# Designing a minibinder against a staphylococcal PemK/MazF toxin

The target is a PemK/MazF family toxin from a type II toxin-antitoxin system in Staphylococcus.

Target sequence: MKHKGVKSMIKQFDIISVNHDDYFIVVSNNLVNQNSDTIWVMPITSNEQKYVTDILLVTKKNIIKGIIDTTQISHLIIEQCNYKVLDHAQPRIYKAIVDAIEAHIEIL

Starting minibinder, 72 residues: MSELEKIKEAYEFFDKHVDTLQKNKEEALEYLKEFGITDEDVKYAKAWLEGIGGVYNLVAALEQEIEKRENQ

Predicted complex (target, then binder):
Amino acid sequence: MKHKGVKSMIKQFDIISVNHDDYFIVVSNNLVNQNSDTIWVMPITSNEQKYVTDILLVTKKNIIKGIIDTTQISHLIIEQCNYKVLDHAQPRIYKAIVDAIEAHIEIL
Amino acid sequence: MSELEKIKEAYEFFDKHVDTLQKNKEEALEYLKEFGITDEDVKYAKAWLEGIGGVYNLVAALEQEIEKRENQ
């Protein structure tokens, strides 16, 4: 009971650190985040644009900078990783993030 | 006009019209050229605009460049 309530604190488009050094954006929705042991994330890398699907990160606290690398979607098992929520993406980039993810799975 | 003033004018224009220009990226590219914003002014400016993030990426890039120059 008590451990299931703690899972609901991580939210879609949160910026998290894992193992002190690596930054990720949470892209799984809050229904998944509240009801699954796993979340989906994408890494935040340097400002060196490489791909047409790169999204320039804009956050509420403006202290985490970089590019969302939408080619590197992965999952995390939340109870098995040491994470900290640091920031949150601004709403104006949400659609661009979703469009970039959708572009990877579009039926051509 | 100074480089910074040029970048600020471009930022204000693209930010004001971001939703409209997102629907017509060729028009947005023409405005980028008219403002004279090169990749030397704002790293990757053209690539940001041409990518999926489009004008939203460009607006963010312009804003970050202004912050950088004002904090030097």

The target's site combines loop residues between E48 and I67, including hydrophobic V52, L56 and V58, with a helical surface from R92 to A103. Every mutation below is in the binder. The structures and outcomes are model predictions, so experiments might tell a different story.

1. What happens with Y to F at position 44, N to S at position 57 and Q to N at position 64? The variant comes out far behind the starting design in the prediction, with no reliable binding pose. Loop residue Y44 had hydrogen-bonded to target E48, and N57, in helix 4, to the backbone of target D54 and L56, while Q64 made little contact. Losing either set of bonds could be responsible.

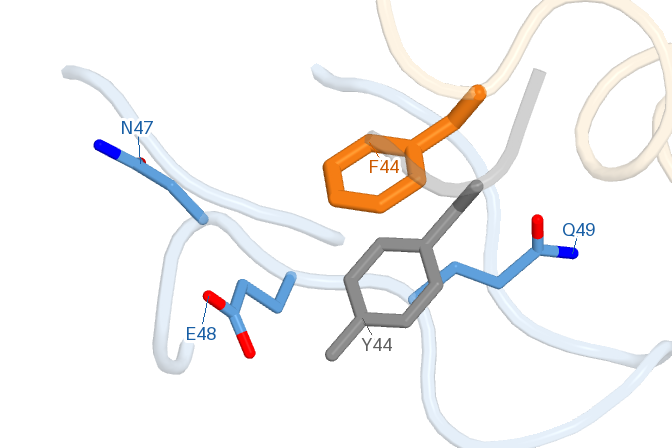
Y to F at position 44 beside target N47, E48 and Q49, with the old side chain gray, the new one orange and target residues blue. Dashes in these pictures mark polar contacts in a single prediction; the text goes by what most predictions agree on, which may be fewer bonds.

2. How does N to V at position 57 fare alone? It is predicted to be severely damaging, and the binder cannot be placed with confidence. Valine has no amide to bond with the backbone of target D54 and L56, which suggests that those bonds anchor helix 4.

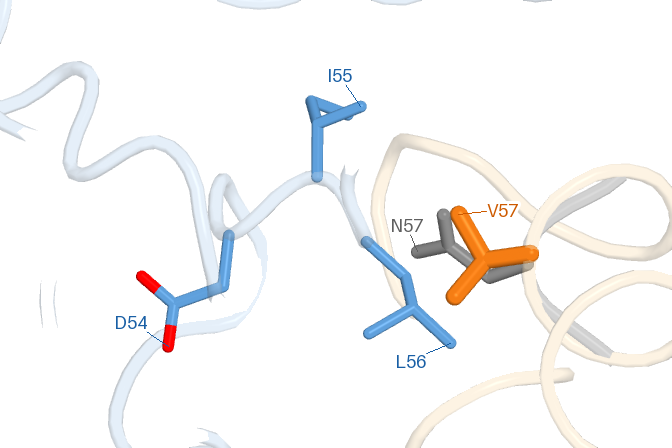
N to V at position 57, laid onto the earlier pose beside target D54, I55 and L56.

3. What about Y to W at position 44, I to L at position 52 and Y to L at position 56? This variant badly underperforms in silico and lacks a dependable pose. Loop residue I52 had paired backbones with target V52 and rested against target T53, D99 and A100, whereas Y56 only grazed target R92. Leucine's different branching may fit poorly, but the three effects cannot be separated.

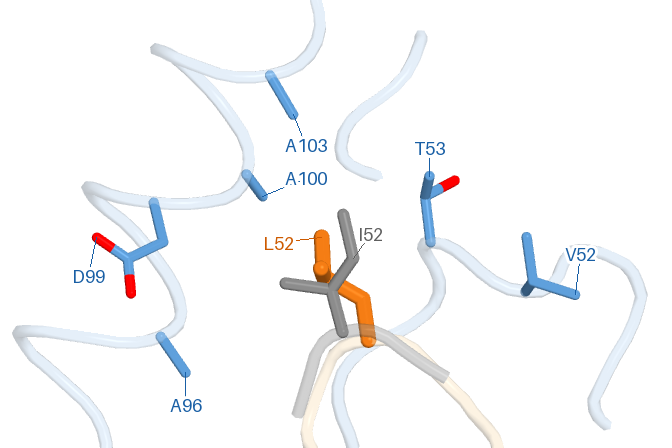
I to L at position 52 near target V52, T53, D99 and A100.

4. What follows from I to V at position 52, Y to E at position 56 and A to M at position 61? The combination is predicted to be strongly deleterious, leaving the pose uncertain. Valine may underfill isoleucine's space, or methionine may crowd target L56, which A61 in helix 4 had merely brushed.

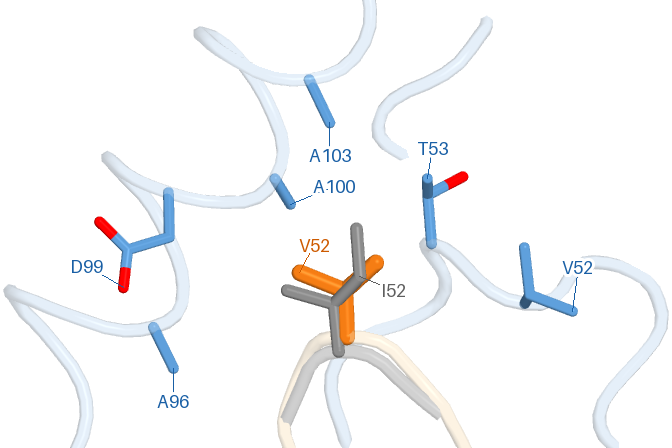
I to V at position 52 near target V52, T53, D99 and A100.

5. How does helix 4 take Y to W at position 56, N to Q at position 57 and E to L at position 63? The variant falls far behind in the prediction, without a trustworthy pose. E63 had no stable target contact at this stage. Glutamine keeps the amide of N57, but its extra length could misplace the bonds to the target backbone.

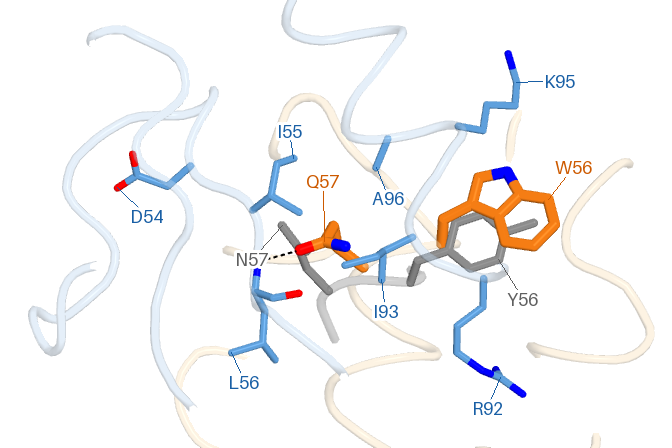
N to Q at position 57 and Y to W at position 56 near target D54, L56 and R92.

6. What does G to S at position 51 do? It is predicted to be beneficial, giving a new best design so far. Glycine in this loop hardly reached target V52, while serine rests against it. Serine may also steady the loop beside binder I52.

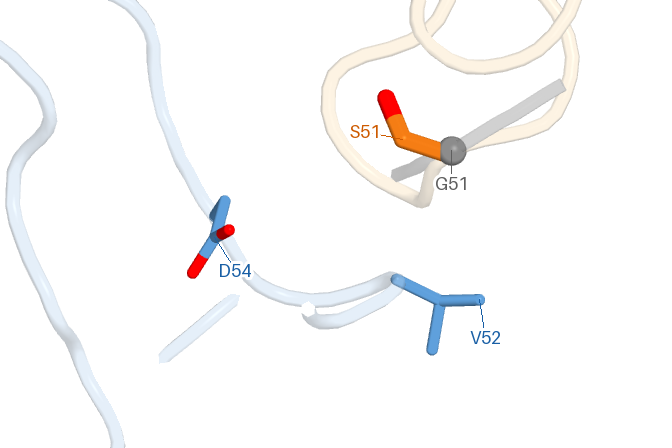
G to S at position 51 beside target V52 and D54.

7. What comes of adding V to A at position 18, Y to D at position 44 and A to T at position 60? The variant comes out ahead in the prediction, and all three are kept. In helix 4, T60 retains alanine's contact with target L56, reaches target V58 and hydrogen-bonds to target R92, a plausible source of the gain. D44 gives up tyrosine's packing against target E48 and Q49, so that ring appears dispensable. Position 18, in helix 1, makes no lasting contact.

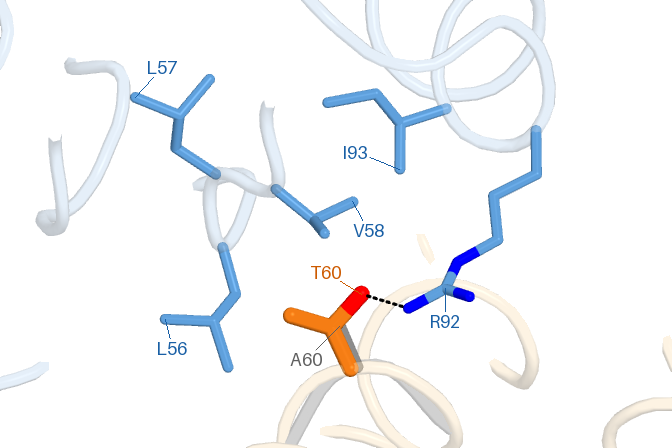
A to T at position 60 near target L56, V58 and R92.

8. And D to A at position 41, S to H at position 51 and T to A at position 60? Together they are predicted to be highly damaging, and no convincing pose emerges. Loop residue D41 had no steady contact. Alanine at 60 cannot make threonine's bond to target R92, and histidine may be too bulky beside target V52.

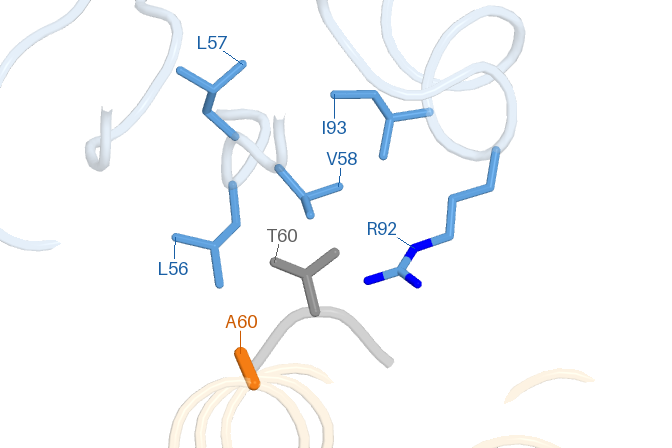
T to A at position 60, laid onto the earlier pose near target L56, V58 and R92.

9. What is the effect of A to L at position 47, in helix 3? It is predicted to be neutral and is not kept. Both side chains only skim target Q49, so the added bulk seems to find nothing to hold.

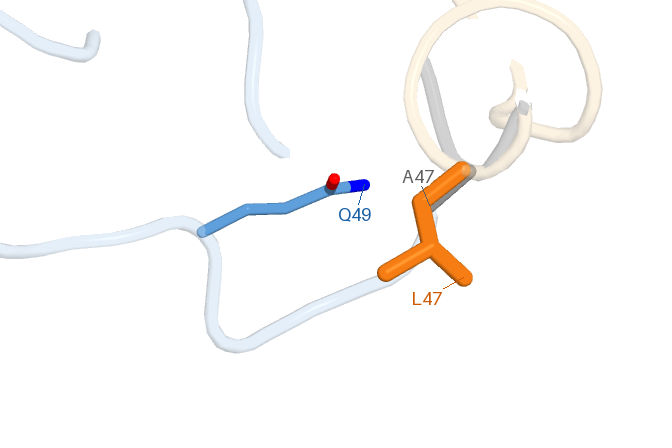
A to L at position 47 beside target Q49.

10. How does T to A at position 60 do by itself? It underperforms in silico, so threonine stays. Alanine still meets target L56 but loses target V58 and the hydrogen bond to target R92. This single mutation supports a contribution from threonine in variant 7.

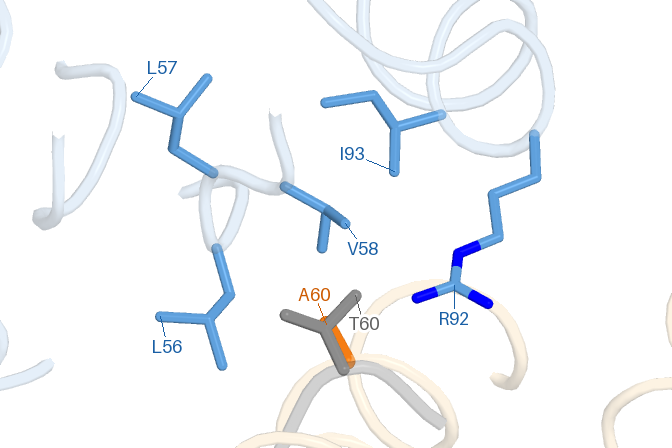
T to A at position 60 near target L56, V58 and R92.

11. What if S to R at position 51 and I to R at position 52 accompany T to A at position 60? The prediction puts this variant far behind, with no credible pose. Beyond the loss of threonine, adjacent long, charged side chains probably suit the surface around target V52, T53 and A100 poorly.

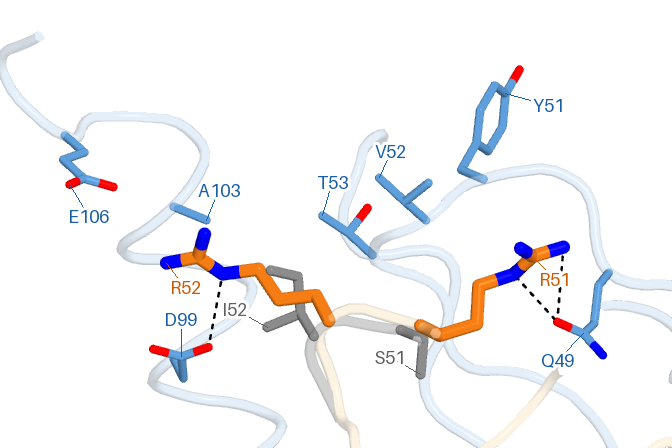
S to R at position 51 and I to R at position 52 near target V52, T53 and D99.

12. Where do I to P at position 52, N to V at position 57 and Q to E at position 64 lead? They are predicted to be very deleterious, and the pose is unresolved. Valine at 57 was already costly alone. Proline may also disturb backbone pairing with target V52, and glutamate cannot donate the hydrogen bond Q64 now makes to the backbone of target L57.

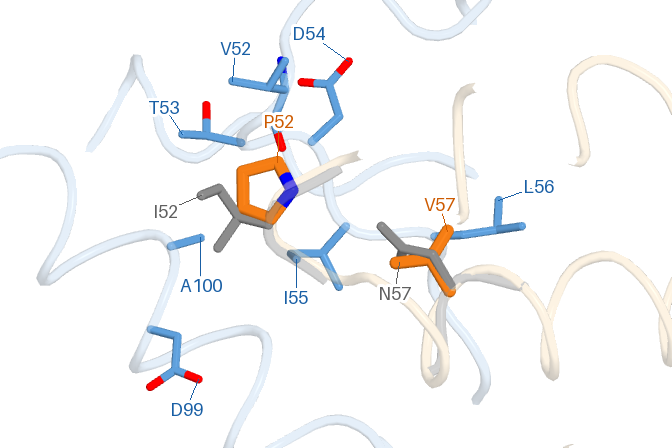
I to P at position 52 and N to V at position 57, laid onto the earlier pose near target V52, D54 and L56.

13. How about Q to L at position 64? It is predicted to be tolerated, with no clear gain, and is not carried forward. Leucine still lies against target L56 but drops the bond to the backbone of target L57, suggesting that this bond is optional.

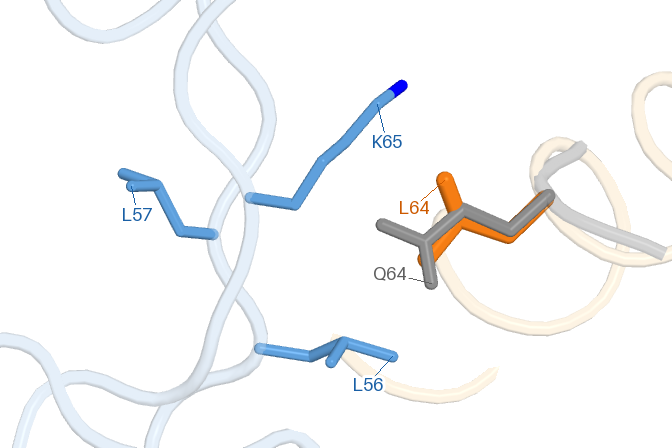
Q to L at position 64 beside target L56, L57 and K65.

14. What results from Y to L at position 11 and K to E at position 23, both in helix 1, with Q to N at position 64? The variant outperforms in silico and becomes the best design so far. The contacts do not explain why. L11 loses a faint touch on target R92, and position 23 stays out of contact. N64 only brushes target L56 and K65, and binder T60 loses its packing against target V58.

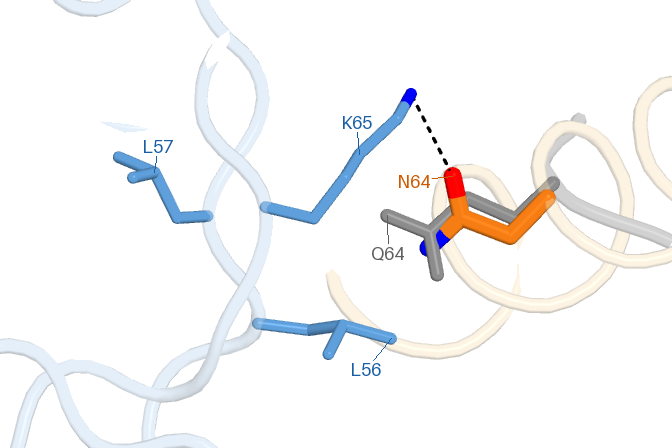
Q to N at position 64 beside target L56, L57 and K65.

15. What does E to F at position 63 bring? It is predicted to be severely damaging, with no reliable placement of the binder. In the best design so far, E63 forms a salt bridge with target R92. Phenylalanine cannot pair with that charge, which likely contributes to the drop.

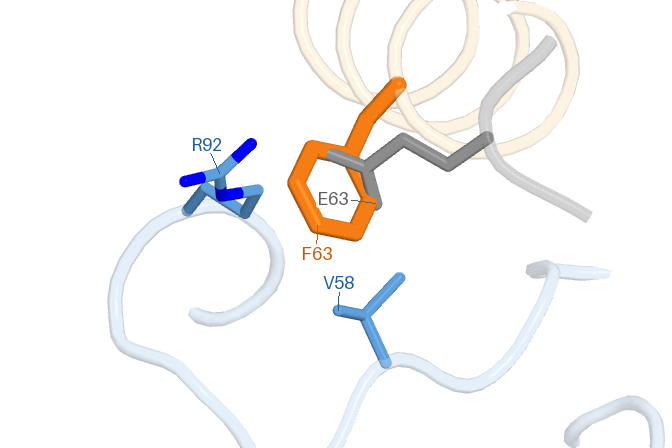
E to F at position 63 beside target V58 and R92.

16. How do A to E at position 47, S to G at position 51 and T to A at position 60 combine? They come out far behind in the prediction. E47 stays marginal to target Q49, glycine largely lets go of target V52, and alanine loses the bond to target R92. Binder D15 gains a salt bridge to that arginine, apparently too little to offset undoing two helpful mutations.

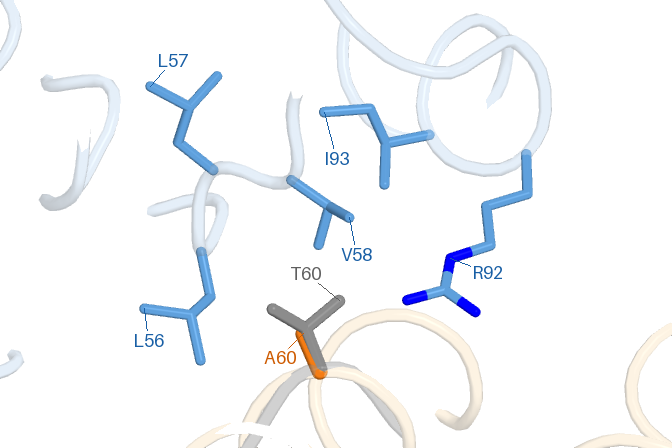
T to A at position 60 near target L56, V58 and R92.

17. What about A to G at position 47, I to F at position 52 and E to Y at position 67? This variant underperforms by a wide margin in silico. F52 keeps the backbone bond to target V52 and the contact with target T53, but trades packing against target D99 and A100 for V52 and A103. Y67, in helix 4, loses the salt bridge to target K65, and glycine may loosen helix 3. Any of these could contribute.

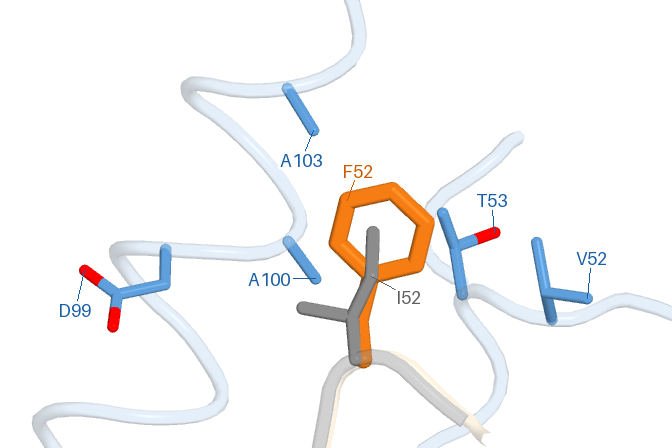
I to F at position 52 near target V52, T53, D99, A100 and A103.

The best design overall is variant 14, which also carries the mutations of variants 6 and 7. It comes out far ahead of the start in the prediction, with a confidently modelled interface.

Final sequence: MSELEKIKEALEFFDKHADTLQENKEEALEYLKEFGITDEDVKDAKAWLESIGGVYNLVTALENEIEKRENQ

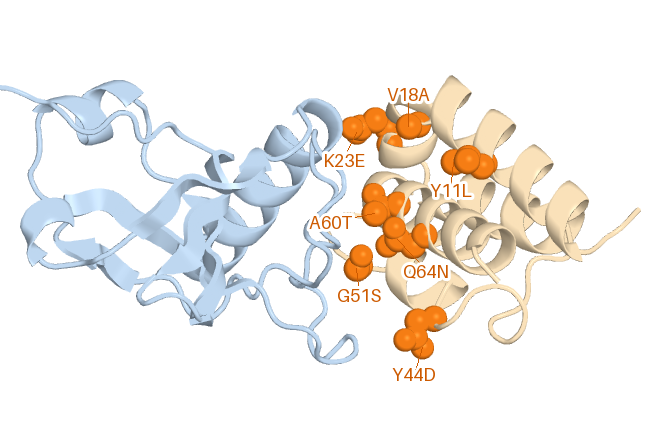
The final complex, with the target pale blue, the binder pale orange and side chains that differ from the start as orange spheres.

The predictions favor a binder loop with small S51 against target V52, followed by I52 pairing backbones with that valine and packing against target T53, D99 and A100. In helix 4, they favor the short amide of N57 for the backbone of target D54 and L56, and T60, which both touches target L56 and bonds to target R92. Acidic E63 and E67 complement target R92 and K65. Binder K43 pairs with target E48, and aromatic W48 covers target Q49, D54, L56 and I67, though neither is varied here.

Binder positions 44, 47 and 64 appear more forgiving. The clearest things to avoid are valine at 57, alanine at 60 and phenylalanine at 63, each of which replaces a polar contact with a nonpolar side chain. Every replacement of I52 also fares poorly in the predictions, though always alongside other mutations.